A phenylalanine in a loop, offering a ring for hydrophobic side chains to gather around, marks this site on a putative pre-16S rRNA nuclease from a candidate division Zixibacteria bacterium.

Target sequence: MLTVLMLHMANGLRIYLRMRIMAIDFGTKKIGLAFTDPTLSFVSRTLTLRVKSEKEAAQKAVEFVSSEDVHKIILGYPLNDDGTKSEMTHRVEDFRKRLEQLVDIEIEYSDERYTSEEAEKYLHQMGKSIKGNKNRIDAISAALILNDYLGEQRR

Starting antibody Fv: VH: EVQLLESGGGLVQPGGSLRLSCAASGFTFIDYLDSWVRQAPGKGLEWVSAIIVLSGYTYYADSVKGRFTISRDNSKNTLYLQMNSLRAEDTAVYYCVKVRGKIGGILGDYEESWGRGTTVTVSS VL: QSVLTQPPSVSEAPGQRVTIACSGSSSNIEGGFVSWYQQLPGKAPTLLIYYNDERASGVSDRFSGSKSGTSASLAISGLQSEDEADYYCAARVSKSPYEVFGGGTKVTVL

Predicted complex (target, then binder):
């Protein structure tokens, strides 16, 4: 497995591997997921998963790593506005440790302090009420996290 | 069910301008990538321009750079193509193309929708 | 003047299999991802295949895509009269929504 994967990476992006990047907006009751297209050009898919535990969240996220050929995870890092850690920051750190026990792929934090506000702003710009669309905030937030990452790679 | 309807085509003289619009109907939650693709009479398809919806980054074919501007109005869910300094070779049917997703949908539901096209004719 | 090369036309009898070749380069087909479109007479194109070999929603399993090196192929099995159309390949290259198209292939059912 590793040797075959290393050969594919050494020979460039071979046509037999779809190399997606997945972003996760972790939450205690729901997680938002977003995925790039295989060319890493844009966010092409999102979803929200309801979860009962951090263990379930990790198990479900890992299923997508395998099924969608995910080679890197961007994990939202929910600092307080002043840059200090919150209780949710610590939960995300524990969640990362669970992911690392289940997969051997790169996990990178991304600052998400304002992604919920940006997600609400996006819904508002699209003429959608926030009240009627609260269950979509996590998916949009994951898409914003991933889109910010892709923008950094273009620079 | 999403339907895309282009408008703004017509007959224009060389050097003139037109603004194409593409209105999306139906309820979707996220547009990921919006594009314009054109087809000259009796010819094949040619990619013209794209905008990444969430970031606002824009991309253009070399043949239209500096003359065409792609944009969106998110409040109206409308895609635009401002075409300036039109030339005879810009004569084509222009299609709106959208890669879209359902917020919270099942992964694997790749959706790419094409409009019916609007005709631009650049002629003296 | 298309970037990708397709035969101008192919034809076969009903029930047979037809294959449409799409030739490109290392900078588009090999290094990117291939899509296939069907354009019925007088209609807008519709997506058949994306990401080399994935069928779009609602597309019959009679349509299949493949890619090898700098070439891609669309196969239509069990050819039917409603398959008469123009078929276009396209390739999207990494990290850009830029897309290149083939010149199109007219499929005729004899």
């Amino acid at each position: 497995m590793l040797t075959v994967l290393m050969l594919h990476m050494a020979n460039g992006l071979r046509i037999y591997l779809r190399m997606r990047i997945m972003a996760i907006d972790f939450g205690t009751k729901k997680i938002g997921l977003a995925f790039t297209d295989p060319t890493l050009s844009f966010v092409s898919r999102t979803l929200t998963l309801r979860v009962k535990s951090e263990k379930e969240a990790a198990q479900k996220a890992v299923e997508f790593v395998s099924s969608e050929d995910v080679h890197k995870i961007i994990l939202g890092y929910p600092l307080n506005d002043d840059g200090t850690k919150s209780e949710m920051t610590h939960r995300v750190e524990d969640f990362r440790k669970r992911l690392e026990q289940l997969v051997d792929i790169e996990i990178e934090y991304s600052d998400e302090r304002y992604t919920s506000e940006e997600a609400e702003k996006y819904l508002h710009q699209m003429g959608k009420s926030i009240k009627g669309n609260k269950n979509r905030i996590d998916a949009i937030s994951a898409a914003l996290i991933l889109n910010d990452y892709l923008g950094e790679q273009r620079r | 069910e999403v339907q895309l309807l282009e408008s703004g085509g017509g007959l224009v003289q060389p050097g003139g301008s037109l603004r194409l619009s593409c209105a999306a109907s139906g309820f979707t939650f996220i547009d990921y990538l919006d594009s314009w693709v054109r087809q000259a009479p009796g010819k094949g398809l040619e990619w013209v321009s794209a905008i990444i919806v969430l970031s606002g980054y824009t991309y253009y074919a070399d043949s239209v750079k500096g003359r065409f501007t792609i944009s969106r109005d998110n409040s109206k869910n409308t895609l635009y193509l401002q075409m300036n300094s039109l030339r005879a070779e810009d004569t084509a049917v222009y299609y709106c193309v959208k890669v879209r997703g359902k917020i919270g949908g099942i992964l694997g539901d790749y959706e790419e929708s094409w409009g019916r096209g609007t005709t631009v004719t650049v002629s003296s | 003047q298309s970037v990708l090369t397709q035969p101008p036309s192919v034809s076969e009898a009903p029930g047979q299999r037809v294959t449409i070749a799409c030739s490109g380069s290392s900078s588009n087909i090999e290094g990117g991802f291939v899509s296939w479109y069907q354009q019925l007479p007088g209609k807008a194109p519709t997506l058949l295949i994306y990401y080399n070999d994935e069928r779009a929603s609602g597309v019959s399993d009679r349509f299949s895509g493949s890619k090898s090196g700098t070439s891609a192929s669309l196969a239509i099995s069990g050819l039917q009269s409603e398959d008469e159309a123009d078929y276009y390949c396209a390739a999207r290259v990494s990290k850009s929504p830029y897309e290149v198209f083939g010149g199109g292939t007219k499929v005729t059912v004899l």

Antibody residues carry HC (heavy chain) or LC (light chain), numbered sequentially along each chain. Unprefixed residues, like that phenylalanine, F42, are the target's. All structures and effects on binding are computed, so they are presumably sensible guesses rather than measurements. Each design modifies, and is compared with, the best design so far.

What do HC G104D, HC G105P and LC S94F do to the starting design?

Result: They are predicted to boost binding and are kept. In CDR-L3, LC F94 lies against T39 and L40, where serine only grazed the loop. The HC positions stay marginal, so hydrophobic burial by the ring is a plausible, unisolated cause.

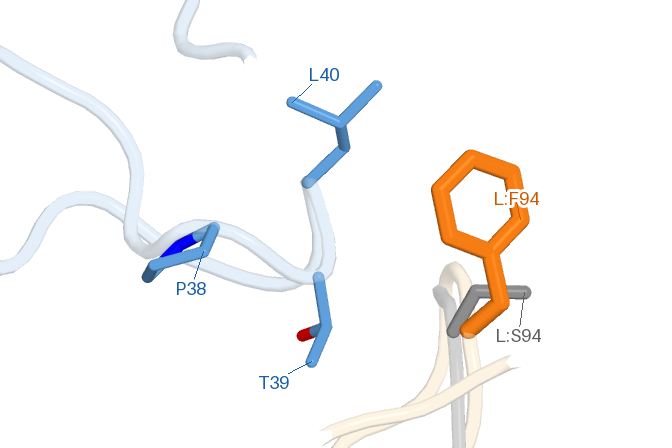
LC S94F beside P38, T39 and L40, with the old side chain gray, the new orange and the target blue. Each close-up shows one of several predicted models, with close polar atoms joined by dashes; the discussion ignores those that don't recur across predictions.

How do HC Y32I, LC F33R and LC R92Q fare?

Result: They are predicted to be severely damaging. HC Y32 in CDR-H1 had covered F42 through T46 and hydrogen-bonded to T46, while both LC residues met T39. The variant cannot be placed reliably, so its contacts are unknown.

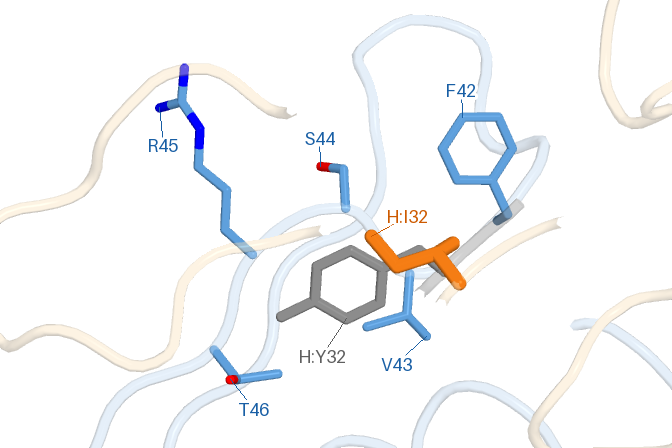
HC Y32I with target residues F42 through T46.

What follows from HC S55H, LC Y51R and LC N52Y?

Result: Predicted binding diminishes sharply. HC H55 gains hydrogen bonds to N147 and D148, but LC R51 brings positive charge near R20, and LC E54 loses its salt bridge to R18. These electrostatic costs may outweigh the gains.

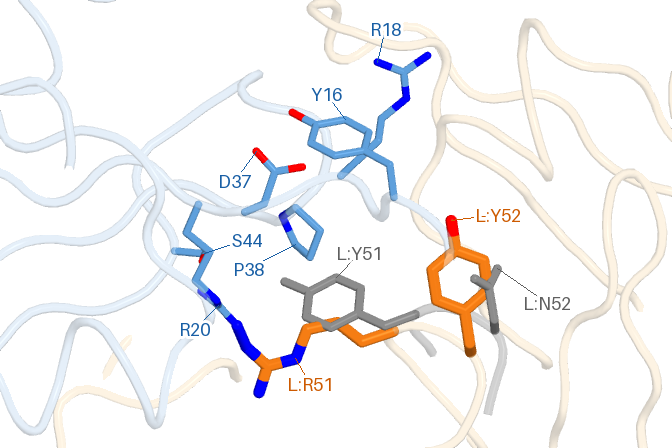
LC Y51R and LC N52Y with Y16, R18, R20 and P38.

What about HC Y32N, HC L54F and LC Y51M?

Result: This set is predicted to diminish binding greatly. It alters the residues covering F42 through T46, the helical Y122/A143/L144 patch, and P38. No dependable arrangement emerges to show which matters most.

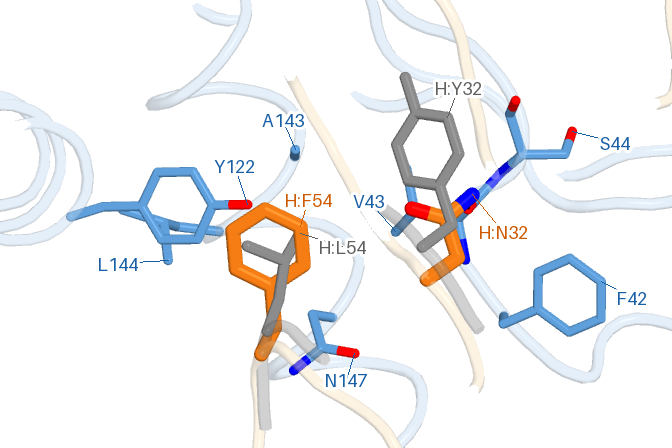
HC Y32N and HC L54F with F42, V43, Y122 and A143.

And HC Y32L, HC L54Y and LC Y51R, at the same positions?

Result: Heavy damage is predicted here too, again without a trustworthy placement. Leucine keeps HC position 32 hydrophobic but lacks the flat ring, a possible cause that the accompanying changes obscure.

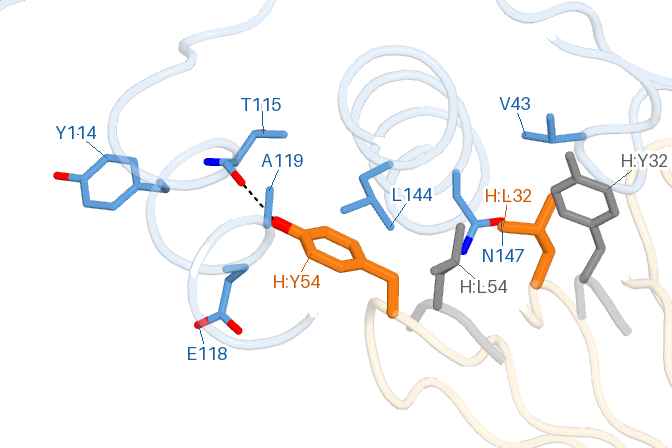
HC L54Y and HC Y32L with V43, E118, L144 and N147.

Where do HC Y59Q, HC Y110L and LC F94N lead?

Result: They are predicted to be highly damaging. HC Q59 loses the tyrosine's hydrogen bond to R154, and small, polar LC N94 only skims T39 and L40, consistent with a useful role for the ring it replaces.

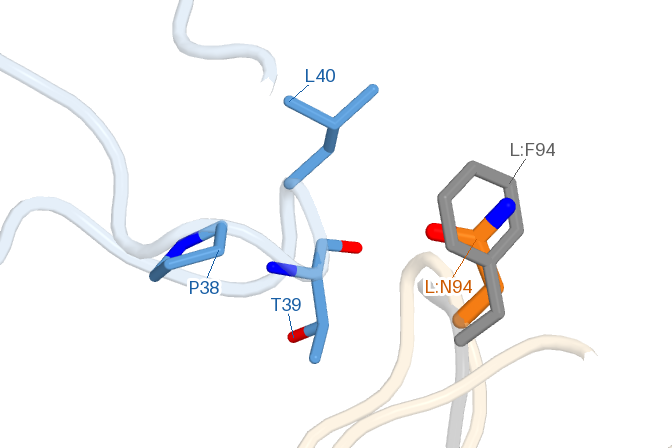
LC F94N beside P38, T39 and L40.

What happens with HC I103L and HC P105G in CDR-H3?

Result: The pair is predicted to be tolerated, with no clear gain, and is not kept. HC L103 retains contact with R136, adds a backbone hydrogen bond to it and reaches I140. HC position 105 remains peripheral. The contacts do not explain why nothing improves.

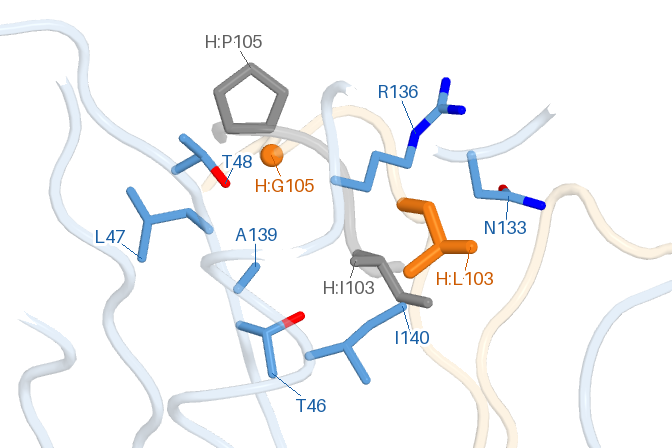
HC I103L and HC P105G with L47, R136 and I140.

How does the design respond to HC F27I and LC P97N?

Result: Predicted binding is essentially unchanged, and neither is retained. LC N97 hydrogen-bonds to the S41 backbone, while HC I27 loses contact with M126 and switches its backbone hydrogen bond from K128 to R136. Gains and losses may cancel.

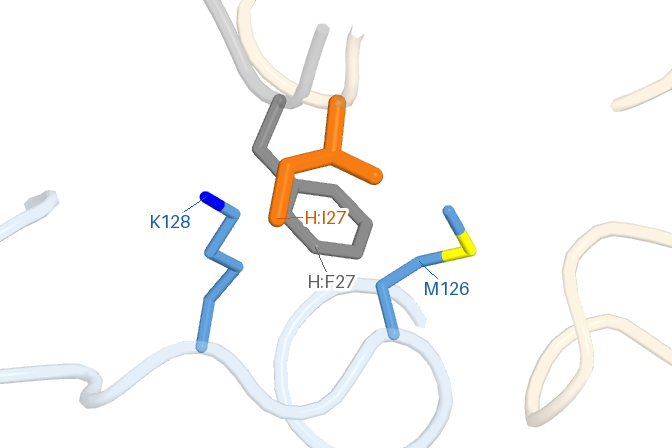
HC F27I near M126 and K128.

What comes of HC F29Y, HC Y32F and HC Y57E?

Result: The trio is predicted to be advantageous and carries forward. HC E57 in CDR-H2 forms a salt bridge with R154, which tyrosine only brushed. HC F32 gives up F42 and the T46 hydrogen bonds but still covers V43 through T46, suggesting the hydroxyl is dispensable. HC Y29 has no stable contact.

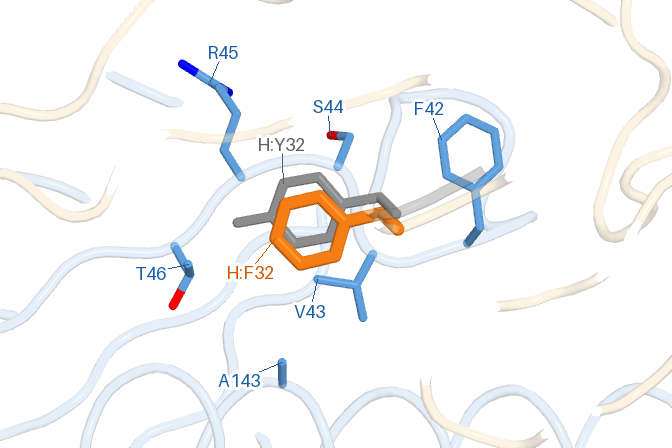
HC Y32F with F42 through T46 and A143.

How do HC I52S, HC I103W and HC D104V compare?

Result: They are predicted to diminish binding. HC W103 rests on R136 and I140, where isoleucine met R136 and A139, and the other two positions remain at the fringe. These contacts offer no clear explanation.

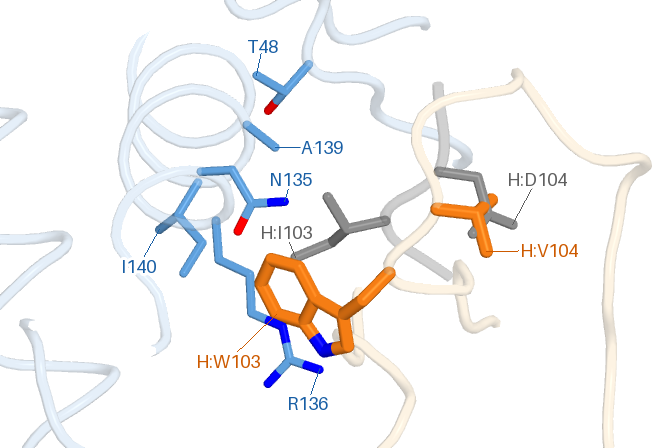
HC I103W and HC D104V with T48, R136, A139 and I140.

What is expected of HC L33A, HC V53F and LC Y51F?

Result: Severe damage is predicted, and the complex has no reliable geometry. Alanine may be too short to replace HC L33 against F42, and phenylalanine may crowd HC position 53 near Y122. LC Y51, previously against D37 and P38, also loses its hydroxyl.

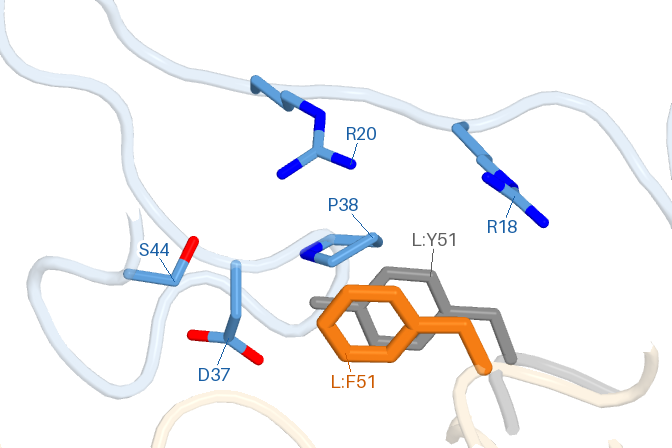
LC Y51F with R20, D37, P38 and S44.

What if the changes are HC F27R, HC F32L and HC L54F?

Result: Binding is predicted to diminish steeply. HC L32 holds V43 and S44 but loses R45 and T46, and HC R27 drops the backbone hydrogen bond to R136. HC F54 touches more helical residues than leucine did, apparently without compensating.

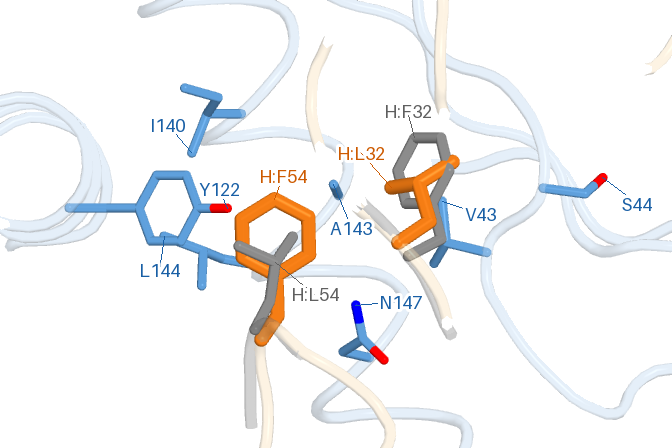
HC L54F and HC F32L with V43, S44, Y122 and L144.

How do HC I103E and LC F33T affect the design?

Result: A boost in binding is predicted, and both are adopted. HC E103 replaces nonpolar contact with a salt bridge to R136, plausibly a better match for that charge. LC T33 still meets P38 and T39, and LC Y51 gains a hydrogen bond to S44.

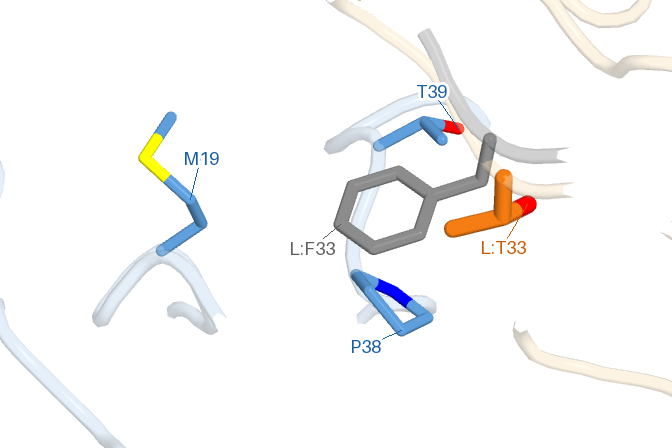
LC F33T near M19, P38 and T39.

What do HC R100S, HC L107S and LC S96T bring?

Result: They are predicted to be advantageous and are kept. Neither HC position makes stable contact before or after, and LC T96 preserves the backbone hydrogen bond to S41. HC Y110 now rests on S44, so the benefit may be indirect.

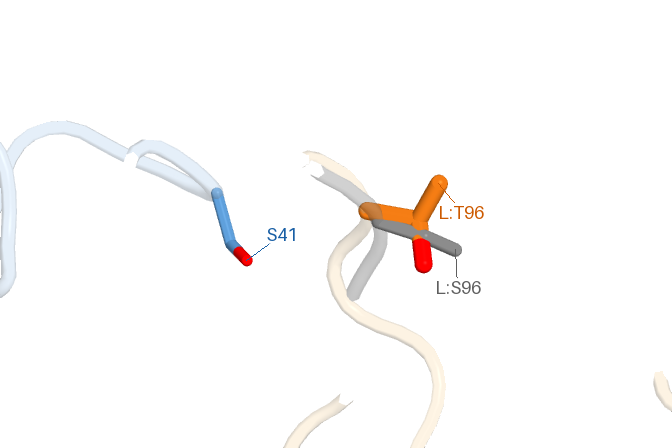
LC S96T beside S41.

How does a design with HC L33Y, HC L54F and LC K95E perform?

Result: The combination is predicted to be damaging. HC Y33 largely loses leucine's contact with F42, and LC E95 keeps its backbone hydrogen bond to T39 but leaves L40. HC F54 adds A143 and L144, seemingly too little to offset this.

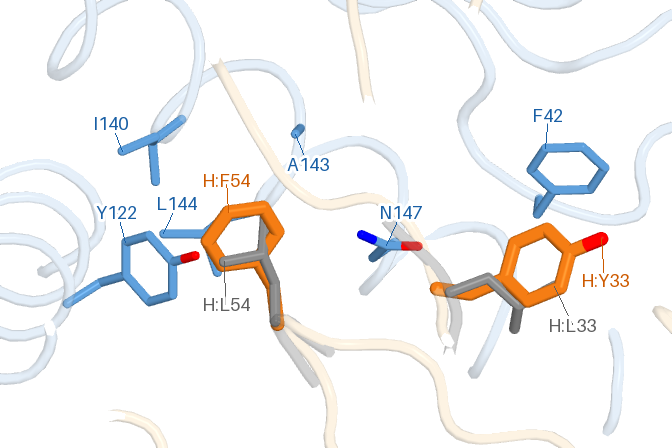
HC L54F and HC L33Y with F42, Y122, I140 and L144.

The best design overall is the one completed by HC R100S, HC L107S and LC S96T, and it is predicted to bind far better than the start. It also carries HC F29Y, HC Y32F, HC Y57E, HC I103E, HC G104D, HC G105P, LC F33T and LC S94F.

Final sequence: VH: EVQLLESGGGLVQPGGSLRLSCAASGFTYIDFLDSWVRQAPGKGLEWVSAIIVLSGETYYADSVKGRFTISRDNSKNTLYLQMNSLRAEDTAVYYCVKVSGKEDPISGDYEESWGRGTTVTVSS VL: QSVLTQPPSVSEAPGQRVTIACSGSSSNIEGGTVSWYQQLPGKAPTLLIYYNDERASGVSDRFSGSKSGTSASLAISGLQSEDEADYYCAARVFKTPYEVFGGGTKVTVL

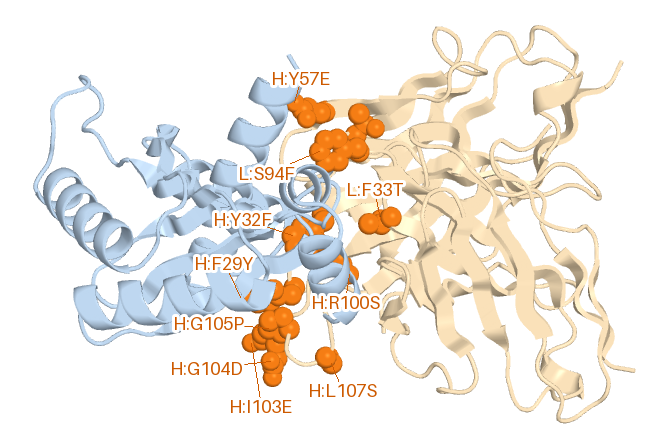
The final complex, with the target pale blue, the binder pale orange and side chains that differ from the start as orange spheres.

The predictions favor hydrophobic cover from T39 through T46: an aromatic ring at HC position 32, aliphatic HC L33 and HC V99 against F42, and LC F94 on T39 and L40, supported by CDR-L3 backbone hydrogen bonds. They favor HC L54 against Y122 and I140, LC Y51 beside P38 and S44, and acidic partners for arginines, notably HC E57 for R154. HC E103 is favored too, although its salt bridge to R136 does not persist in the final model.

Because the changes come in groups, each preference is an inference. On that basis, the predictions argue against removing the ring at HC position 32 or LC position 94, replacing HC L33, putting an aromatic at HC position 54, or replacing LC Y51, especially with a positive charge near R20.